Substitutions in an antibody Fv against a CopC domain-containing protein

The target was a CopC domain-containing protein from Paludibacterium, possibly a single domain of it: MPRVPLRQLFGAILLLIAHQTVWAHAHPATMVPAANAAVAAPHEVQMRFTEQLEPALSSIEVSDAQGKKVAGSPSAVDSAAPDTMRRPLPTLATGRYTVKWVAVAKDGHRTHGSYTFNVQ

The starting design was an antibody Fv: VH: EVQLLQSGAELVRPGALVKLSCKASGFTDDNYEIHWVKQRPEQGLEWFGWILRRTGKTIYDPKFQGKASITADTSSNTAYLQLSSLTSEDTAVYYCAGGNGYDDSTFYWGQGTSVTVSS VL: DVLMTQTPLSLPVSLGDQASISCRSSQSLLDINGIDLLEWYLQKPGQSPKLLIYKASNRASGVPDRFSGSGSGTDFTLKISRVEAEDLGVYYCFQSIIIYLTFGGGTKLEIK

Co-folded model of the target and the binder:
């Protein structure tokens, strides 16, 4: 008979039950284009986050240097990689662009932020 | 400037259904949220749901599931709140409030719609 | 749910007094950026709520500097350094750290 009594098995179960849910906010892990990068006109903004996202509540918005929103299809969470969100872009003119994002994690925590990139 | 204009006061009977409107103007696109807040006479503010205009996604406080139905009409920039099976507990002012998720600090408030449920 | 508890429920004051209102949340309102997602609203009789303070301590545009917000995490305070007649009404704290938004129960500021 193993020296692990039934009490230790219940202890392991109780530890799993008592394990606190770690509240996790999604924040950007990678950005393409990267923050402050100077790049040729990209065809999309891609962001990978530290948590899986709620697709209906998470989004990316892009604006030009005058604050006018860039046209095109809305952003979407990648169904094959649900920590990743993509925003398709039209052909962009040379200039600075601001990316704004909203990320909602599966536990309902909501974060947002912004960064810029430049098109040469 | 963003403005939210709500429909007029309602006097209704118990068991009836009412549909309130909240017309938004001044948002630069459809990526904004409309929230609904209930305030019973001489009582506090109680948030109970919202709709994201772009996707139509709704979120409800569980206490209001089955009581409230939030919808939006994208062609008219109008959000709707439908309240069903009305009782005296539904007598309140109902506010809509709008904002976008990209900004830290701002709801724009409607003027409120008074709903009175009276037998 | 994030429970928001305000004290006191009623705050009678004389004009010119300092007023202090407390808000406690059942969980931290700090986001991943270290920003407290806590707002203060004033609702005057017959009016819609008006934003006073956002991010726990930032005054909204047009709000007089006699209003100040402080605190972090779970404990927050709104102070009015010298109460004026236009400050009377009900004050609410409000959290937006999760998608199920909540208000505090309200604090009525009234003249003795």
């Amino acid at each position: 008979m193993p020296r692990v009594p039934l009490r230790q098995l219940f202890g392991a179960i109780l530890l799993l039950i008592a394990h606190q849910t770690v509240w996790a906010h999604a924040h950007p892990a990678t950005m393409v284009p990267a923050a402050n990068a100077a790049v040729a006109a990209p065809h999309e903004v891609q962001m990978r986050f530290t948590e899986q996202l709620e697709p209906a509540l998470s989004s990316i918005e892009v604006s030009d240097a005058q604050g006018k929103k860039v046209a095109g299809s809305p952003s979407a969470v990648d169904s094959a990689a649900p920590d990743t969100m993509r925003r398709p872009l039209p052909t962009l003119a040379t200039g600075r662009y601001t990316v704004k994002w909203v990320a909602v994690a599966k536990d309902g925590h909501r974060t947002h932020g912004s960064y810029t990139f430049n098109v040469q | 400037e963003v403005q939210l204009l709500q429909s007029g006061a309602e006097l209704v009977r118990p068991g009836a259904l009412v549909k309130l409107s909240c017309k938004a103007s001044g948002f630069t696109d459809d990526n904004y949220e409309i929230h609904w807040v209930k305030q019973r006479p001489e009582q506090g503010l109680e948030w109970f749901g919202w709709i994201l205009r772009r996707t139509g996604k709704t979120i409800y406080d569980p206490k209001f599931q089955g009581k409230a139905s939030i919808t939006a009409d994208t062609s008219s920039n109008t959000a709707y709140l439908q309240l069903s099976s009305l009782t005296s507990e539904d007598t309140a002012v109902y506010y809509c409030a709008g904002g976008n998720g990209y900004d830290d600090s701002t709801f724009y408030w409607g003027q409120g719609t008074s709903v009175t449920v009276s037998s | 749910d994030v429970l928001m508890t305000q004290t006191p429920l009623s705050l009678p004051v004389s004009l010119g007094d300092q007023a202090s209102i407390s808000c406690r949340s059942s969980q931290s309102l700090l986001d991943i950026n270290g920003i407290d997602l806590l707002e203060w609203y004033l609702q005057k009789p017959g009016q819609s709520p008006k934003l006073l303070i956002y991010k726990a301590s930032n005054r909204a545009s047009g709000v007089p500097d006699r209003f100040s917000g402080s605190g972090s995490g779970t404990d927050f305070t709104l102070k009015i350094s010298r109460v004026e007649a236009e400050d009377l009404g009900v004050y609410y704290c409000f959290q937006s750290i999760i998608i199920y938004l909540t208000f505090g129960g309200g604090t009525k500021l009234e003249i003795k």

Structures were predicted and each substitution was judged by a model's score for the interface, so nothing here was measured. Binder residues carry H: or L: for the heavy or light chain and are numbered sequentially along each. Unprefixed residues, such as histidine H112, belong to the target.

The starting Fv sat across several target strands and neighbouring loops. In CDR-H3, H:Y102 lay over S59, E61 and K100 to V102, while H:D104 hydrogen-bonded to H112. CDR-L3 ran along G108 to R110, pairing backbone with backbone, and L:I32 in CDR-L1 rested against H27. CDR-H2 covered A56 and L57, and CDR-H1 supplied salt bridges from H:E33 to R110 and from H:D29 to K69. Each candidate was made from the running best and compared with it.

Candidate 1. With H:E33K, predicted affinity fell. The CDR-H1 glutamate had formed a salt bridge with R110, and the lysine variant could not be placed confidently on the target. Reversing the charge probably turned an attraction into a repulsion.

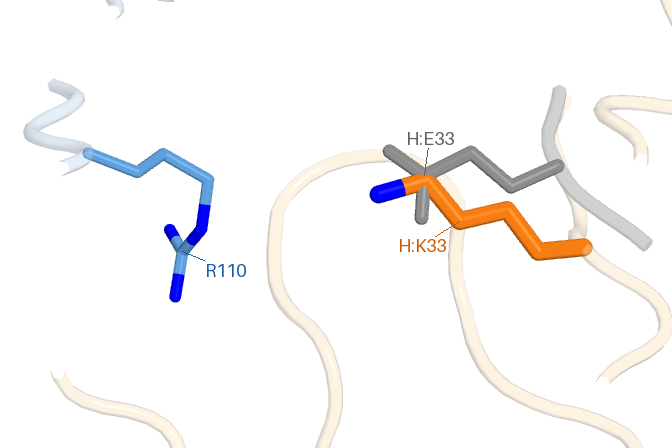
H:E33K beside target R110, with the old side chain gray, the new one orange and the target blue, as in all the close-ups. Only one of the repeated predictions is pictured each time, with dashes for its possible hydrogen bonds; the description keeps to bonds found in a majority of the models.

Candidate 2. H:D104Q was superior by the score and became the running best. The CDR-H3 glutamine kept the hydrogen bond to H112 and also packed against R110 and H112, perhaps thanks to its longer reach. Elsewhere, H:L52 met L57, while H:R54 and L:N33 gained hydrogen bonds to the backbones of S58 and H112, respectively.

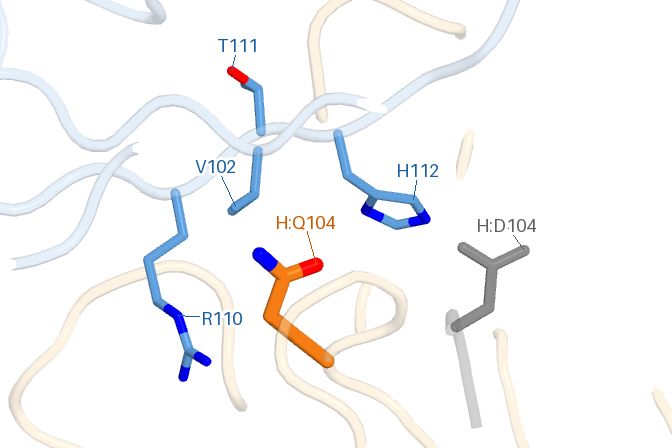
H:D104Q with V102, R110, T111 and H112, the old binder overlaid on the new pose.

Candidate 3. H:T28V left predicted affinity about level and was not kept. The CDR-H1 threonine had only grazed K69, and valine made no lasting contact. The salt bridge from H:D29 to K69 also disappeared, suggesting that this edge of the site contributed little.

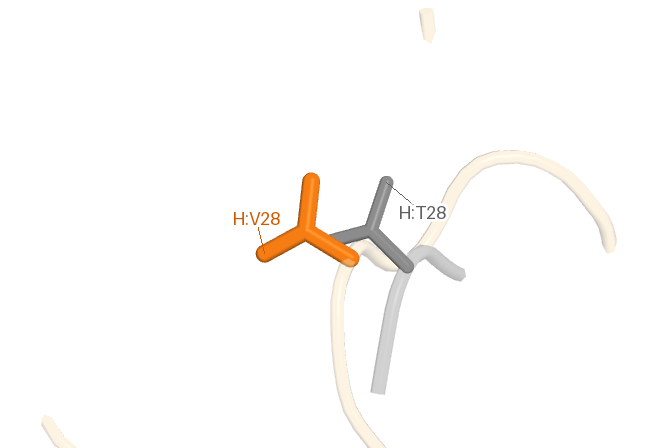
H:T28V, with no target residue near enough to be drawn.

Candidate 4. Predicted affinity fell sharply with H:T55M. In CDR-H2, threonine had packed against A56 and hydrogen-bonded to its backbone. Methionine, longer and without a hydroxyl, found no stable contact. The H:R54 bond to S58 and the H:D29 packing on K69 went too, so the small polar residue may have helped seat the surrounding loops.

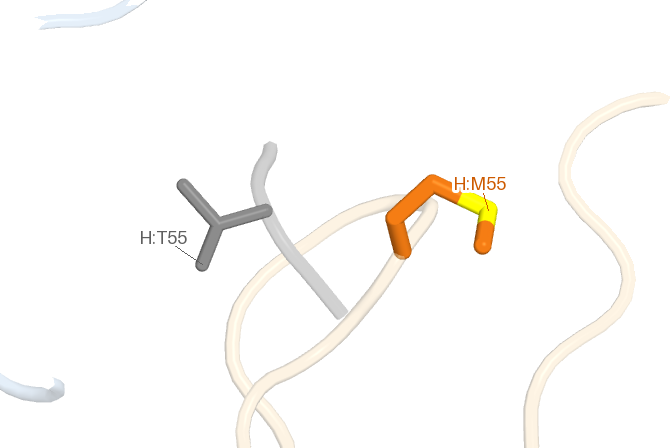
H:T55M, the old binder overlaid on the new pose, with no target residue within drawing range.

Candidate 5. L:I99L proved far inferior by the score. This CDR-L3 isoleucine had packed against G108 and R110 while its backbone bonded to that of G108. With leucine, the pose became uncertain. The two are isomers, but isoleucine branches next to the backbone and favors an extended conformation, which may matter when pairing with a strand.

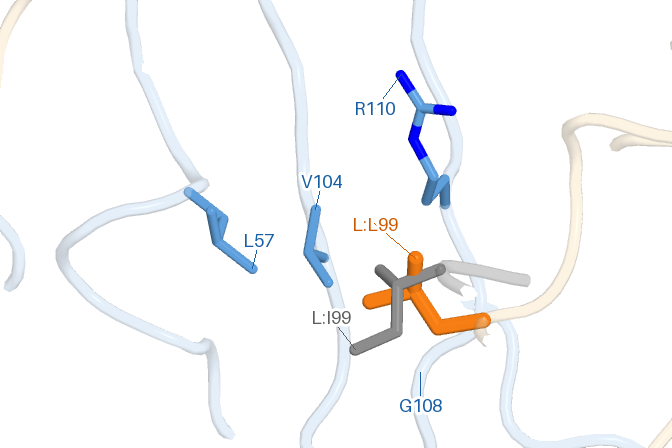
L:I99L among L57, V104, G108 and R110.

Candidate 6. H:I59Y brought a large fall in predicted affinity. The CDR-H2 isoleucine had only brushed L57 in the running best, yet tyrosine left the model without a reliable pose. Losing so light a contact hardly explains this; the larger ring may not have fitted.

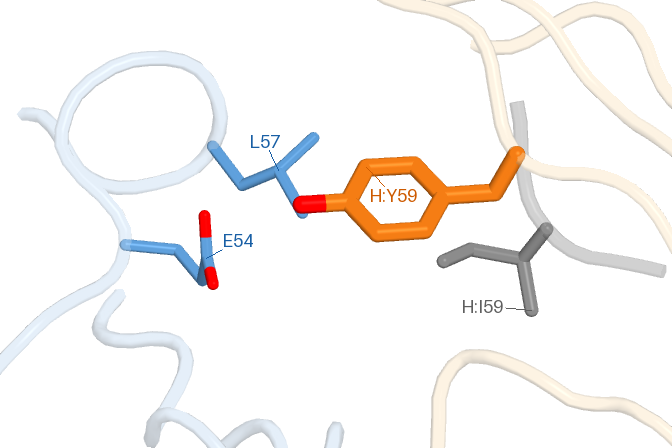
H:I59Y near E54 and L57.

Candidate 7. L:S96G was inferior by the score. The CDR-L3 serine had made only glancing contact with R110, and glycine made none that persisted. H:Q104 also lost its hydrogen bond to H112. The cost may have been indirect, since glycine can loosen a loop and disturb its neighbours.

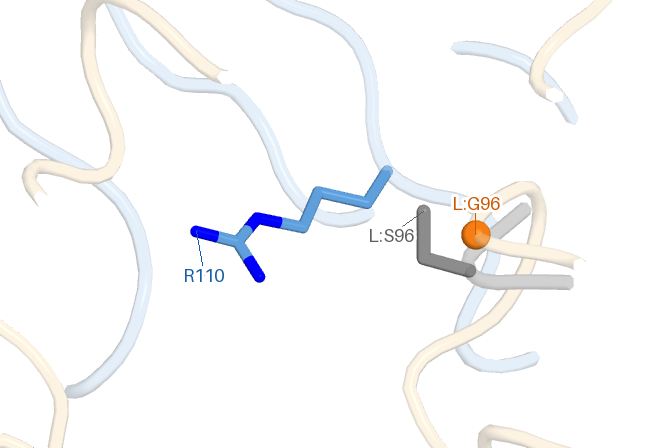
L:S96G beside R110.

Candidate 8. On making H:Y102N, predicted affinity fell steeply. The CDR-H3 tyrosine had hydrogen-bonded to S59 and spread over S59, E61, K100, W101 and V102. Asparagine gave no dependable pose. Its amide can form hydrogen bonds, but presumably could not replace a broad ring lying across two strands.

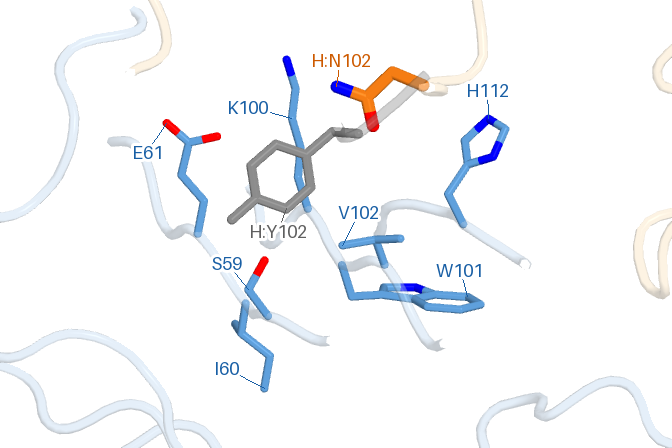
H:Y102N with S59, I60, E61, K100, W101, V102 and H112, the variant overlaid on the earlier design's pose.

Candidate 9. The score rated H:D103I far inferior. The aspartate had scarcely reached H112, yet the isoleucine variant could not be positioned with confidence. Target contacts do not account for this, though a bulky hydrophobic residue might have altered the shape of CDR-H3.

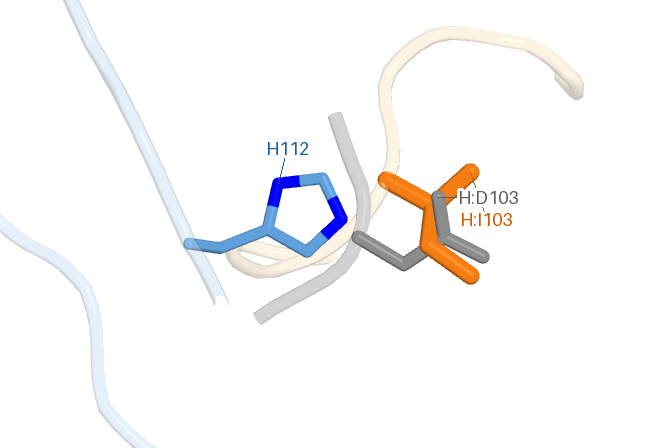
H:D103I near H112.

Candidate 10. H:W50D lowered predicted affinity greatly. The CDR-H2 tryptophan had packed against L57, and with aspartate no convincing pose emerged. A short, charged side chain would be a poor partner for leucine and would leave much of the ring's space empty.

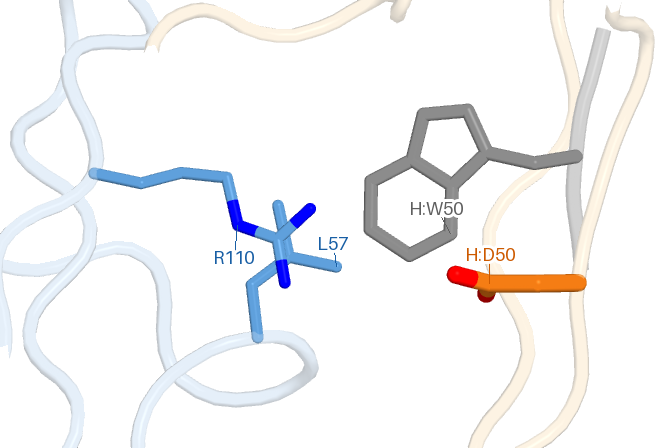
H:W50D with L57 and R110.

Candidate 11. H:Y102G came out far inferior by the score. Removing the side chain took away the group that had bonded to S59 and covered the strands, and the pose was again uncertain. Together with the asparagine result, this pointed to a need for the large aromatic surface.

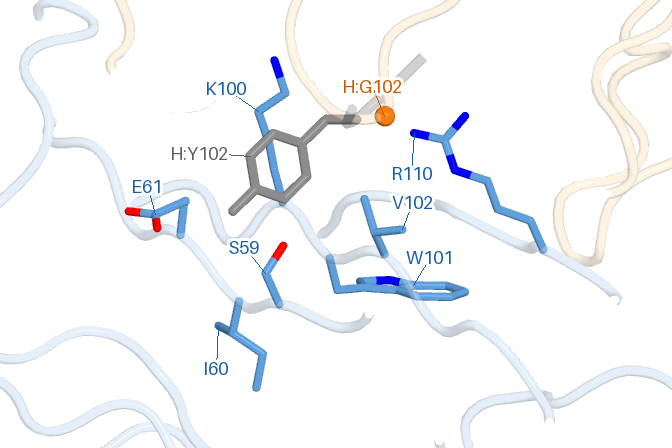
H:Y102G with S59, I60, E61, K100, W101, V102 and R110.

Candidate 12. With L:I32T, predicted affinity rose, and the substitution joined H:D104Q in the running best. The CDR-L1 isoleucine had packed against H25, H27 and T111, whereas threonine touched only the two histidines. The salt bridge from H:D29 to K69 was lost as well. Fewer contacts do not explain a gain, but a smaller, less hydrophobic residue may have suited this polar patch.

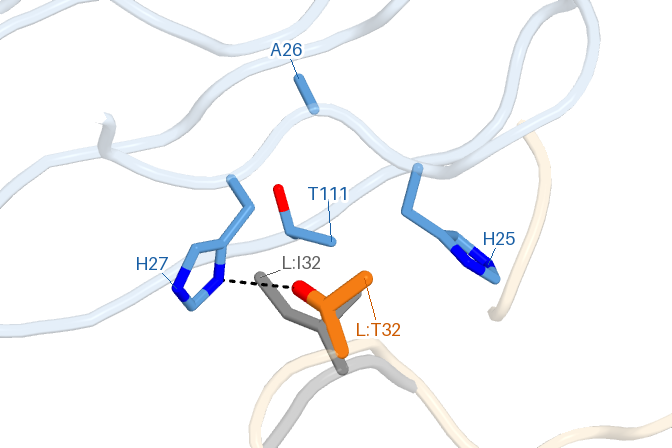
L:I32T beside H25, A26, H27 and T111.

Candidate 13. The reversion H:Q104D made predicted affinity fall sharply. Aspartate still hydrogen-bonded to H112 but lacked glutamine's packing on R110 and H112. The contacts of H:N31 with S59, H:L52 with L57 and H:R54 with S58 also vanished. Regaining the K69 salt bridge and the packing of L:I99 on V104 did not compensate. Glutamine seemed to support the fit of the wider heavy-chain surface.

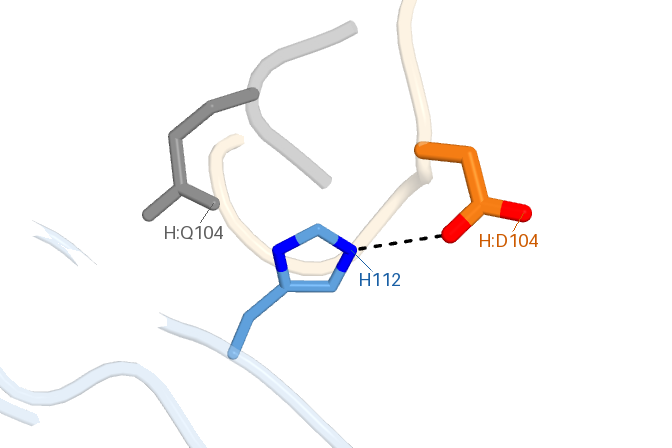
H:Q104D beside H112, the old binder overlaid on the new pose.

Candidate 14. L:T32G was superior by the score and was carried forward. Threonine's packing on H25 and H27 gave way to a hydrogen bond from the glycine backbone to T111. Nearby, the L:L30 backbone bonded to H25 and L:D31 packed against T111; farther off, the H:T28 backbone bonded to K69. Each reduction in size here had helped, suggesting that less bulk let CDR-L1 settle against the target.

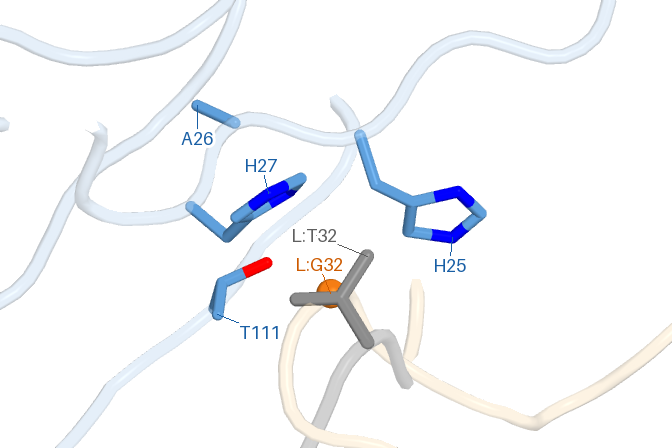
L:T32G beside H25, A26, H27 and T111.

Candidate 15. Predicted affinity held roughly steady with L:I98T, so the running best stood. The CDR-L3 isoleucine had packed against G108 and H109, and threonine retained only H109. Both branch next to the backbone, which may have mattered more than hydrophobic contact.

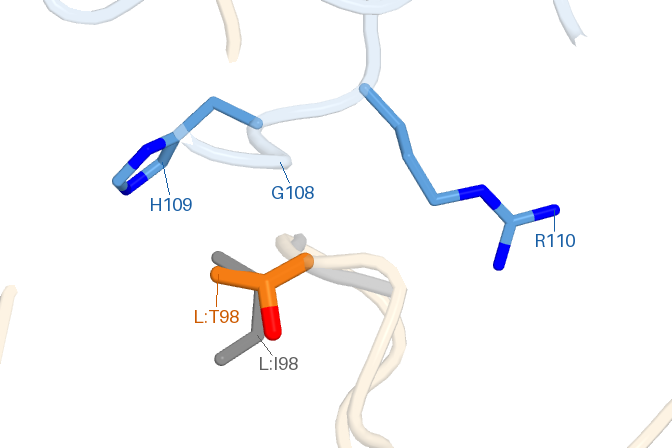
L:I98T with G108, H109 and R110.

Candidate 16. L:S96T was about equal by the score and was not adopted. Like serine, threonine only skimmed R110. L:K55 gained a hydrogen bond to H112, while H:T28 lost its bond to K69. Given the glycine result, this position appeared to prefer a small side chain to none.

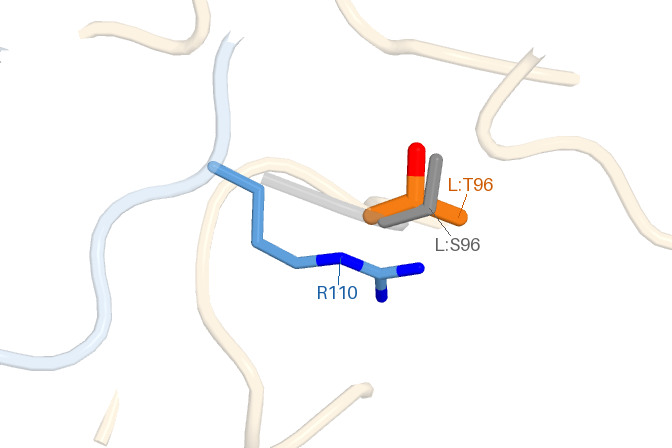
L:S96T beside R110.

Candidate 17. L:N33S made little difference to predicted affinity and was also left out. In CDR-L1, serine preserved asparagine's hydrogen bond to the H112 backbone but gave up its packing on W101, which was apparently dispensable.

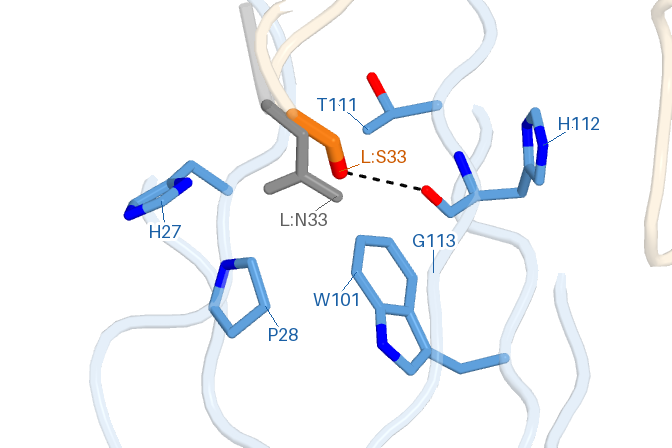
L:N33S among H27, P28, W101, T111, H112 and G113.

The best design overall was candidate 14, which differed from the start by H:D104Q/L:I32G. It was far superior to the start by the score, and its interface was predicted with confidence. In that model, H:Q104 packed against R110, though its earlier bond to H112 was no longer evident.

The final sequence was: VH: EVQLLQSGAELVRPGALVKLSCKASGFTDDNYEIHWVKQRPEQGLEWFGWILRRTGKTIYDPKFQGKASITADTSSNTAYLQLSSLTSEDTAVYYCAGGNGYDQSTFYWGQGTSVTVSS VL: DVLMTQTPLSLPVSLGDQASISCRSSQSLLDGNGIDLLEWYLQKPGQSPKLLIYKASNRASGVPDRFSGSGSGTDFTLKISRVEAEDLGVYYCFQSIIIYLTFGGGTKLEIK

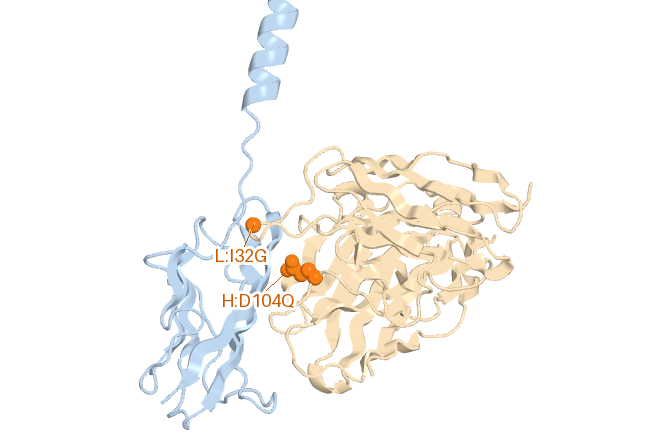
The whole final complex, with the target pale blue, the binder pale orange and the side chains that differ from the start as orange spheres.

For this target, the predictions favored a large aromatic residue at H:102, lying across the S59 to E61 and K100 to V102 strands. R110 was best met by an acidic residue at H:33, with glutamine rather than aspartate at H:104. The A56 to S58 loop suited tryptophan at H:50 against L57 and a small hydroxyl-bearing residue at H:55. Along G108 to R110, the favored arrangement was backbone pairing with CDR-L3, with isoleucine at L:99. Near H25, H27 and T111, glycine did best at L:32, where the loop's backbone made the hydrogen bonds.

The predictions tolerated valine at H:28, threonine at L:96 or L:98, serine at L:33 and loss of the K69 salt bridge. They argued against a positive charge facing R110, small residues at H:102, aspartate at H:50, methionine at H:55 and even leucine at L:99. Light contact did not make a position free to change: tyrosine at H:59, isoleucine at H:103 and glycine at L:96 all lowered predicted affinity.